# Side-chain recognition between a nanobody and ClpS

The target was ClpS, the ATP-dependent Clp protease adapter, from the Rhizobium/Agrobacterium group.

Target sequence: MANQVGLKQQTATKPKVERPKLYKVLLHNDDYTPREFVVLVLKVVFRMGEEASQKVMITAHRMGSCVVVVCPKDVAETKVTEAMDLAKDAEFPLMFTAEPEE

Starting nanobody sequence: QVQLQESGGGLVQAGGSLRLSCTYSGQTEGIVRSGWFRQAPGKERETVATIDIFTGKTQYADAVKGRFTISRDNAKDTVYLEMNSLKPEDTAVYYCASRLLSLSSRGQYNWGQGTQVTVSS

A model of the two together, with the target as the first chain:
Amino acid sequence: MANQVGLKQQTATKPKVERPKLYKVLLHNDDYTPREFVVLVLKVVFRMGEEASQKVMITAHRMGSCVVVVCPKDVAETKVTEAMDLAKDAEFPLMFTAEPEE
Amino acid sequence: QVQLQESGGGLVQAGGSLRLSCTYSGQTEGIVRSGWFRQAPGKERETVATIDIFTGKTQYADAVKGRFTISRDNAKDTVYLEMNSLKPEDTAVYYCASRLLSLSSRGQYNWGQGTQVTVSS
Repeated sequence: MANQVGLKQQTATKPKVERPKLYKVLLHNDDYTPREFVVLVLKVVFRMGEEASQKVMITAHRMGSCVVVVCPKDVAETKVTEAMDLAKDAEFPLMFTAEPEE
Repeated sequence: QVQLQESGGGLVQAGGSLRLSCTYSGQTEGIVRSGWFRQAPGKERETVATIDIFTGKTQYADAVKGRFTISRDNAKDTVYLEMNSLKPEDTAVYYCASRLLSLSSRGQYNWGQGTQVTVSS
């Protein structure tokens, strides 16, 4: 008897992606990176003002981490790479990560 | 854009002392490391001393250890080189340089114009 199951899978077509999935960029606390350097990275990579950068740095210190920005995956990964490359150049163990918002 | 201005060079007798100053101006917020370099006639430019702006950690060339001290005053955007027990072989043009935290020019130093130090015997 004819097998019809395999043919049905070829007709399933999804619409184009309607919007990008969003990612959180997180700053993680550590005991070695100077606080002034953390603030500088937030300003340079994330274009944050002085007051906002200080608040993010303090929150990460108190809570262990802080969300810096929510953005599409490619942007989040680029920002994490840029921030961690600057930290490596300055020889600090500063860590950022990107994870799905949902 | 960061501008660097050296001062304090001059003529001094062997065994004497000088203090060089380097003042930054312009967009100084991103300076992460500063240093002093020197170039004697016919020689390549060499590192004399460096200082990390945030931690104060210093490094010195072997030839100047125990005689030279690099220090910083972040409030004045100034780095100093205190040179003691000067020798004729310390004669050179001394350059201040700073490295900015920048995505586009990572690792590059910005240089001052230099100040002459001449140590007579």

The site was a largely helical surface of ClpS, where nonpolar Pro34, Phe37, Leu40, Leu86 and Phe92 lay beside acidic Glu36, Glu82 and Asp89. From the binder's CDR2 loop, Phe54 rested against target Pro34, Glu36, Phe37 and Leu40, and Thr55 against target Phe92. From CDR3, Leu101 met target Phe37, Leu40 and Leu86, while Leu103 met target Glu82 and Leu86. Salt bridges joined binder Arg106 to target Asp89, and Glu29 of CDR1 to target Lys43.

Nanobody residues are numbered sequentially, not by an antibody convention. All structures and changes in binding described here came from computation, not experiment. Each mutant was compared with the parent sequence, meaning the best design up to that point, and its substitutions were kept only if it ranked better.

## 1. R106K

The R106K mutant ranked about level with the parent sequence. Binder Arg106 had lain against target Leu86 and paired with Asp89, whereas lysine only grazed target Asp85 and Asp89. The salt bridge was lost at no evident cost, suggesting that it contributed little.

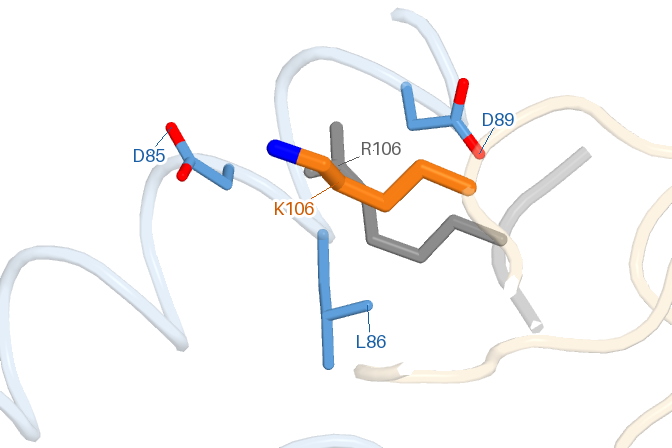
R106K beside target Asp85, Leu86 and Asp89, with the old side chain in gray, the new one in orange and target residues in blue. Here and below, any dashes link polar atoms that lie close in one sampled model; the text counts only contacts that most of the models share.

## 2. G30F, R99Y, L103Q, R106Q

Together, G30F, R99Y, L103Q and R106Q scored far below the parent sequence. The mutant could not be placed reliably on ClpS, so its contacts were unknown. Polar glutamine may have been a poor replacement for binder Leu103 against target Leu86, though the new aromatic rings could also have interfered.

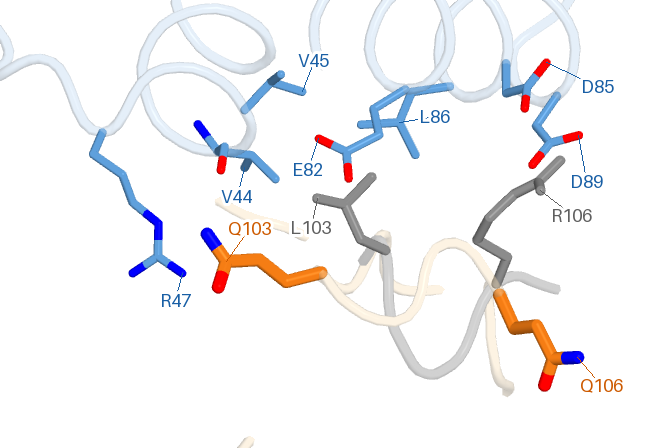
L103Q and R106Q overlaid on the parent's pose, near target Glu82, Leu86 and Asp89.

## 3. G30A, V32N, L101R, L103I

The mutant carrying G30A, V32N, L101R and L103I ranked far worse. No dependable binding geometry emerged. Binder Leu101 had sat among target Phe37, Leu40 and Leu86, which offered nothing to offset a buried charge, so arginine was a plausible, though unisolated, cause.

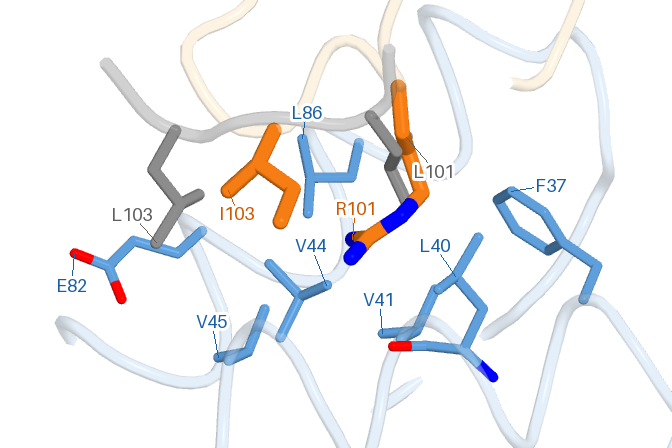
L101R and L103I superimposed on the parent's pose, with target Phe37, Leu40, Glu82 and Leu86.

## 4. T55E, R99N, S102R

With T55E, R99N and S102R, the design scored below the parent sequence. Its position on the target was uncertain. Binder Thr55 had leaned on target Phe92, and binder Ser102 had brushed target Leu86, so charges beside these nonpolar groups may have been unfavorable.

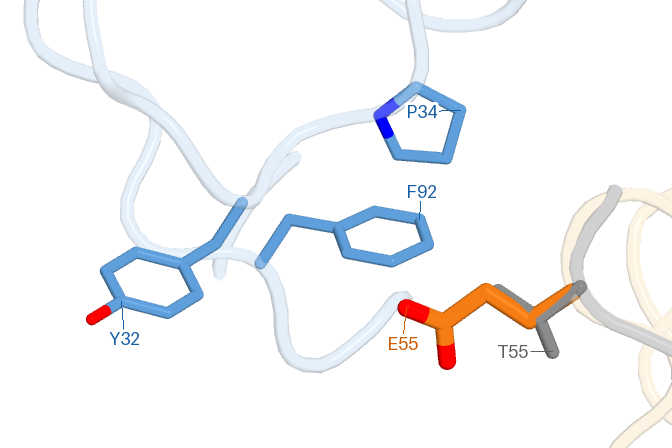
T55E with target Tyr32, Pro34 and Phe92.

## 5. S104E, S105E, R106P

Introducing S104E, S105E and R106P left the ranking essentially unchanged. Neither the serines nor the glutamates replacing them made lasting contact with ClpS. Binder Pro106 gave up arginine's interactions and only skimmed target Asp89, while binder Leu103 gained contact with target Val44. This stretch of CDR3 appeared tolerant of very different side chains.

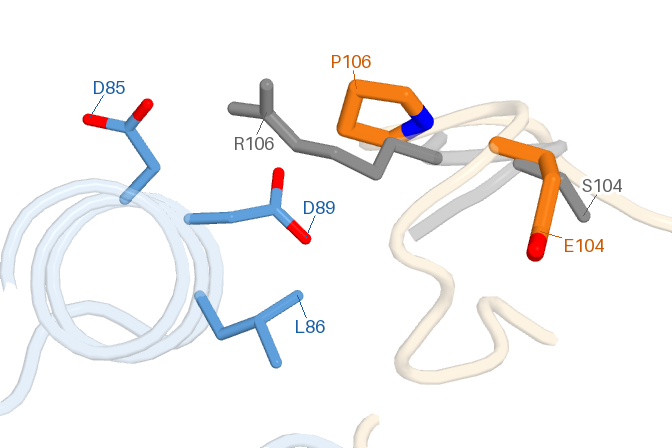
R106P and S104E, shown with target Asp85, Leu86 and Asp89.

## 6. G30N, R99Q, L101A, L103I

The combination G30N, R99Q, L101A and L103I scored on a par with the parent sequence. Binder Ala101 retained only target Leu40 from leucine's partners, while binder Ile103 kept target Glu82 and exchanged Leu86 for Val44 and Val45. Binder Asn30 lightly touched target Leu40 and Val44, binder Arg106 gained target Asp85, and the salt bridge to target Lys43 disappeared. Gains and losses may have roughly cancelled.

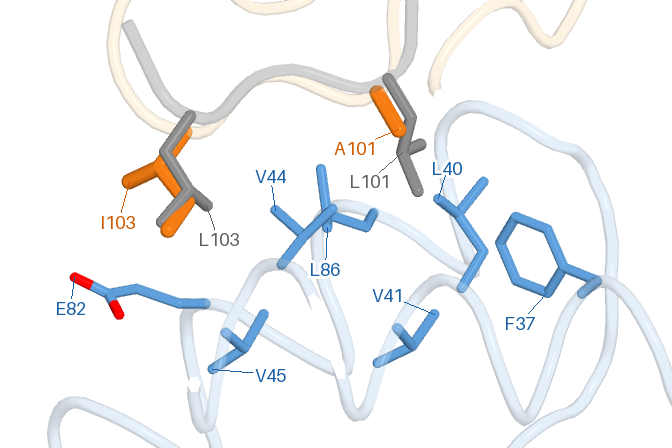
L101A and L103I among target Phe37, Leu40, Val44, Val45, Glu82 and Leu86.

## 7. F54E, L101I, S102G, L103E

F54E, L101I, S102G and L103E put the mutant far below the parent sequence. No trustworthy complex was predicted. Carboxylates replaced binder Phe54 and Leu103, which had contacted target Glu36 and Glu82 respectively, so charge repulsion may have compounded the loss of nonpolar surface.

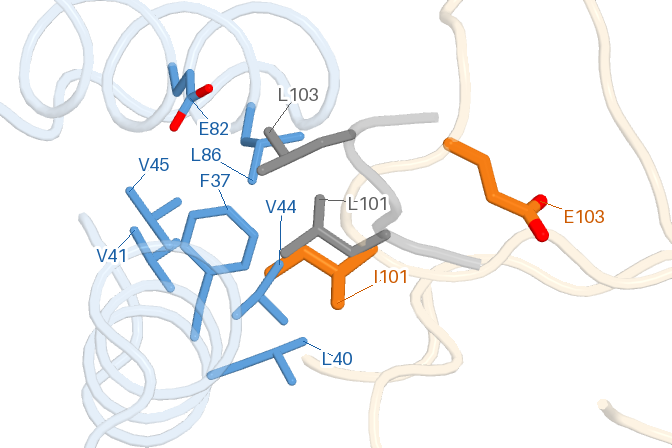
L101I and L103E laid over the parent's pose, near target Phe37, Leu40, Glu82 and Leu86.

## 8. L101I, L103M, R106Y

A mutant combining L101I, L103M and R106Y ranked far worse than the parent sequence. Although binder positions 101 and 103 stayed hydrophobic, its placement was unresolved. Isoleucine branches closer to the backbone than leucine and may have fitted poorly beside target Phe37 and Leu40, but its effect could not be separated from the others.

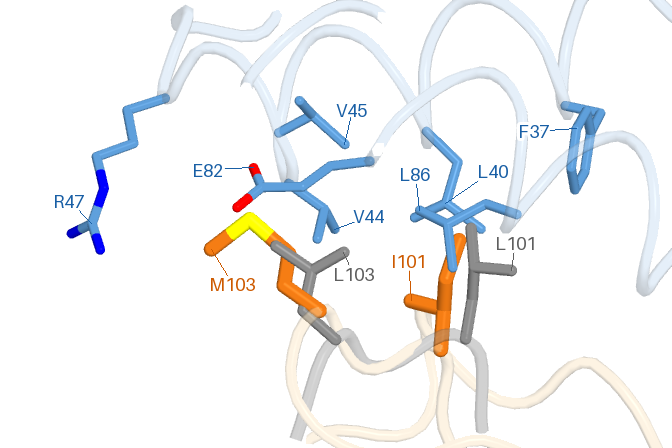
L101I and L103M with target Phe37, Leu40, Glu82 and Leu86.

## 9. E29M, G30W, L101I, L103K

The set E29M, G30W, L101I and L103K scored far below the parent sequence. New contacts could not be assigned reliably. Methionine could not reproduce binder Glu29's salt bridge to target Lys43, tryptophan added bulk near target Leu40, and both interface leucines of CDR3 were altered. Mutant 6 had tolerated losing that bridge, making the other substitutions likelier causes.

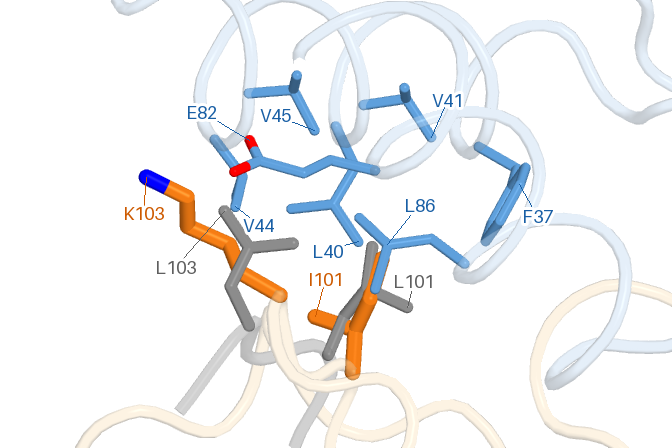
L101I and L103K beside target Leu40, Val44, Glu82 and Leu86.

## 10. L101F, S102L, R106P

After L101F, S102L and R106P, the design ranked far worse. It had no well-defined orientation on ClpS. Proline had been tolerated in mutant 5, so suspicion fell on the enlarged binder residues 101 and 102, which may have crowded the surface around target Leu40 and Leu86.

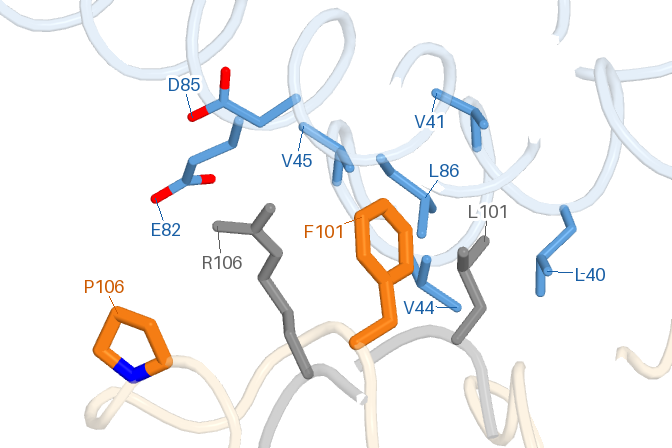
L101F and R106P near target Leu40, Val44, Asp85 and Leu86.

## 11. D52Q

The single substitution D52Q scored above the parent sequence. Binder Asp52 had scarcely reached target Phe92, whereas glutamine settled against it. A longer, neutral side chain probably suited this aromatic neighbor, and removing a negative charge near an acidic surface may also have helped. This mutant became the parent sequence.

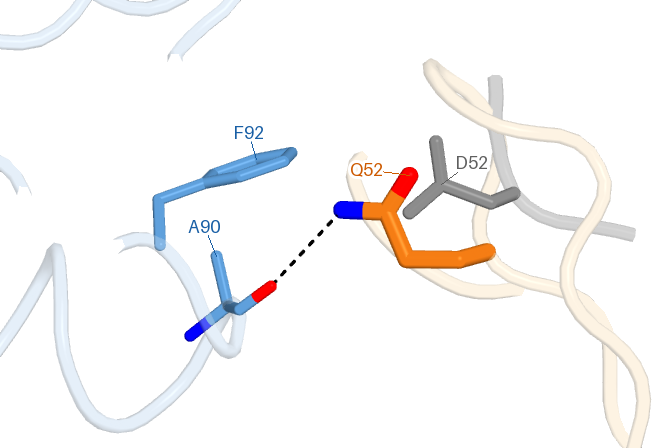
D52Q beside target Ala90 and Phe92.

## 12. S34L, L101A, L103I

Adding S34L, L101A and L103I gave a mutant that ranked far worse. In the parent sequence, binder Leu101 contacted target Phe37, Leu40, Val41 and Leu86, of which alanine kept only Leu40. Binder Ile103 traded target Leu86 for Val44, and binder position 34 had no stable contact before or after. Reduced hydrophobic coverage was the simplest interpretation.

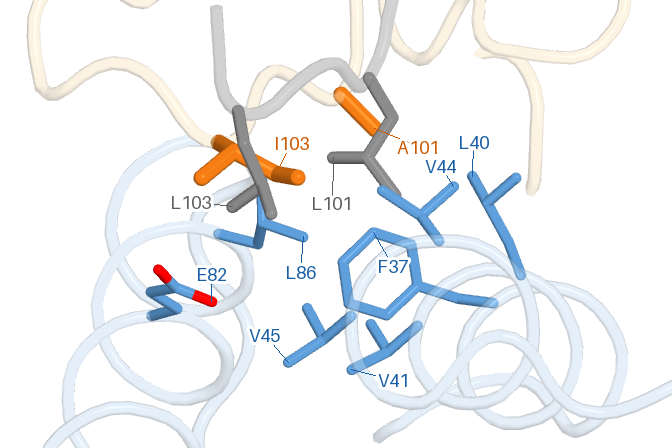
L101A and L103I with target Phe37, Leu40, Val41, Val44, Glu82 and Leu86.

## 13. L101A

On its own, L101A scored far below the parent sequence. Shortening the side chain that had spanned target Phe37, Leu40, Val41 and Leu86 left no convincing bound arrangement. Binder Leu101 thus appeared to anchor this parent, although mutant 6 had accommodated alanine in a different context.

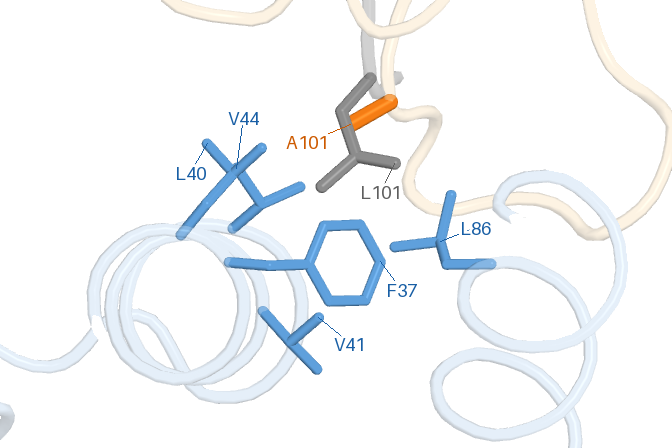
L101A among target Phe37, Leu40, Val41, Val44 and Leu86.

## 14. G30F, F54V, T55Y

The G30F, F54V and T55Y mutant ranked far worse than the parent sequence. Its interface could not be modelled with confidence. Valine probably could not cover target Pro34, Glu36 and Phe37 as binder Phe54 had, and the rings added at binder positions 30 and 55 may have lacked room.

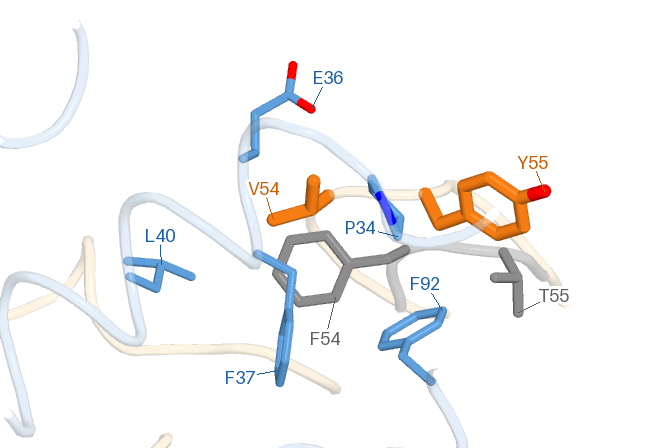
F54V and T55Y near target Pro34, Glu36, Phe37, Leu40 and Phe92.

## 15. G30N, L101A, L103I, R106P

Combined, G30N, L101A, L103I and R106P ranked better, and all were carried into the new parent sequence. Binder Asn30 pressed against target Leu40, which glycine had hardly touched. Binder Ala101 contacted target Leu40 and Leu86, Ile103 kept target Glu82, and binder Val32 gained target Ala90. Proline abandoned binder Arg106's contacts, by then including a salt bridge to target Asp85. Binder Glu29 lost its pairing with target Lys43, but also its proximity to the like-charged target Glu50.

Both mutants that tolerated L101A, this one and mutant 6, carried G30N, while mutants 12 and 13 did not. Asparagine may therefore have compensated near target Leu40, although it was never tested alone.

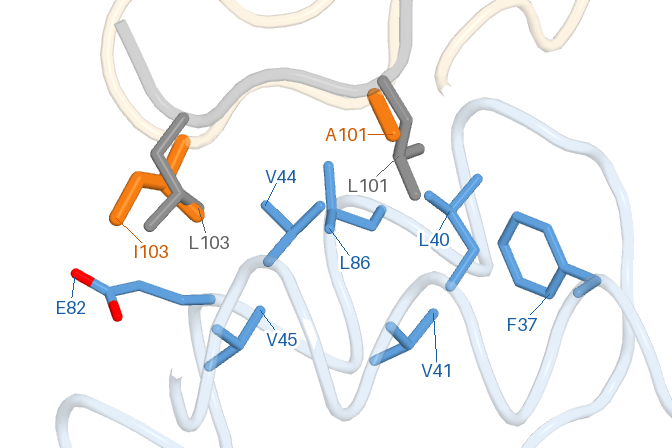
L101A and L103I beside target Phe37, Leu40, Glu82 and Leu86.

## 16. A101S

A101S dropped the design far below the parent sequence. The methyl group of binder Ala101 had rested on target Leu40 and Leu86, and with serine no reliable complex was found. Burying a hydroxyl between leucines, whose side chains cannot hydrogen-bond to it, was probably costly.

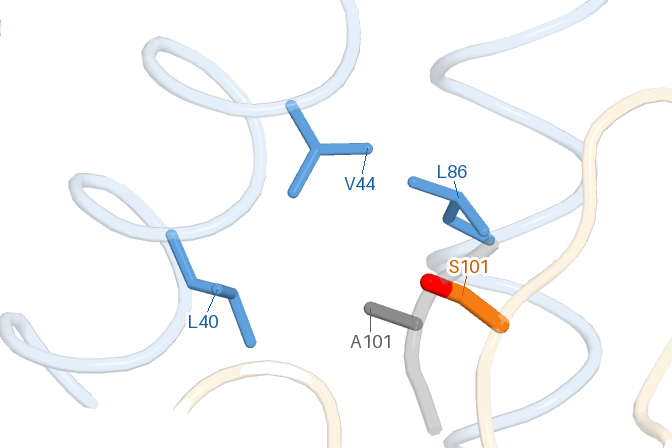
A101S overlaid on the parent's pose, with target Leu40, Val44 and Leu86.

## 17. S34L, K57V, Y109W

The mutant bearing S34L, K57V and Y109W scored above the parent sequence and replaced it. None of these binder positions touched ClpS consistently, before or after, so their contacts did not explain the result. Elsewhere, binder Arg33 gained a hydrogen bond to the backbone of target Asp89, possibly reflecting an indirect effect on loop shape.

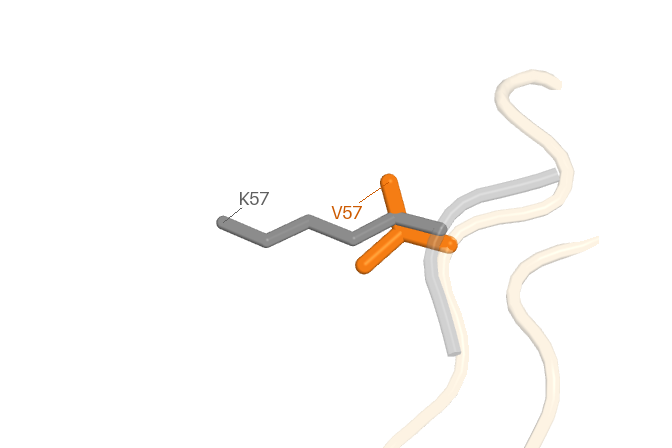
K57V, with no target residue near enough to be drawn.

## 18. E29Q, N30E, Q52R, R99M

With E29Q, N30E, Q52R and R99M, the mutant ranked far worse. Its binding mode was indeterminate. In the parent sequence, binder Gln52 lay against target Phe92 and hydrogen-bonded to the backbone of Ala90, while binder Arg99 formed a salt bridge with target Asp89. Disrupting either could have mattered, as could placing a charge at binder position 30, near target Leu40 and Val44.

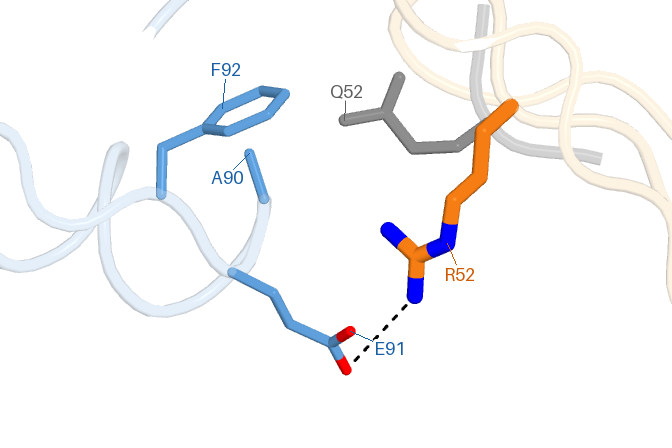
Q52R beside target Ala90, Glu91 and Phe92.

## The final design and the preferences of ClpS

Mutant 17 was the best design overall. It ranked far better than the starting nanobody and had a confidently predicted interface, carrying G30N, S34L, D52Q, K57V, L101A, L103I, R106P and Y109W.

Final sequence: QVQLQESGGGLVQAGGSLRLSCTYSGQTENIVRLGWFRQAPGKERETVATIQIFTGVTQYADAVKGRFTISRDNAKDTVYLEMNSLKPEDTAVYYCASRLASISSPGQWNWGQGTQVTVSS

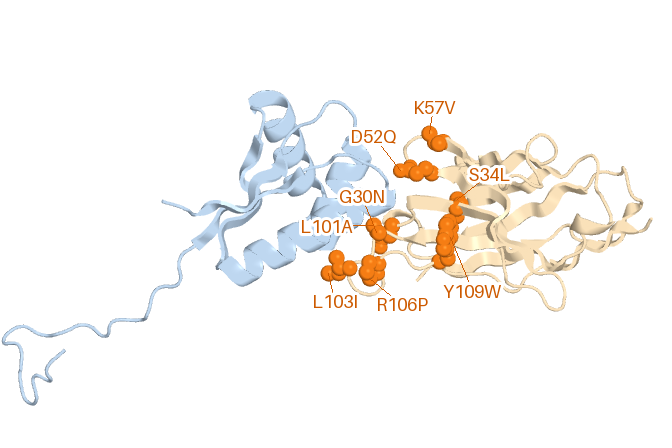
The whole final complex, with ClpS in pale blue, the nanobody in pale orange and side chains that differ from the start as orange spheres.

The predictions favored nonpolar coverage of the site's hydrophobic residues. The aromatic ring of binder Phe54 spanned target Pro34, Glu36, Phe37, Leu40 and Phe92, and binder Val32 covered target Ala90. Against target Leu40 and Leu86, binder position 101 called for leucine, or for alanine when accompanied by substitutions including G30N and L103I. At binder position 103, beside target Glu82, leucine or isoleucine was accepted.

Around this patch, the favored design used polar side chains. Neutral Gln52 and Thr55 of the binder met target Phe92, and the glutamine, the only improvement isolated as a single substitution, also bonded to the backbone of target Ala90. Binder Arg33 and Arg99 paired with target Glu91 and Asp89 respectively, though neither was tested alone. The original salt bridges from binder Glu29 and Arg106 appeared dispensable.

The clearest things to avoid, according to the predictions, were serine at binder position 101 and shortening Leu101 without accompanying changes. Evidence from combined substitutions also argued, less firmly, against charges at binder positions 54, 55, 101 and 103, aromatic bulk at 30, and isoleucine or phenylalanine at 101.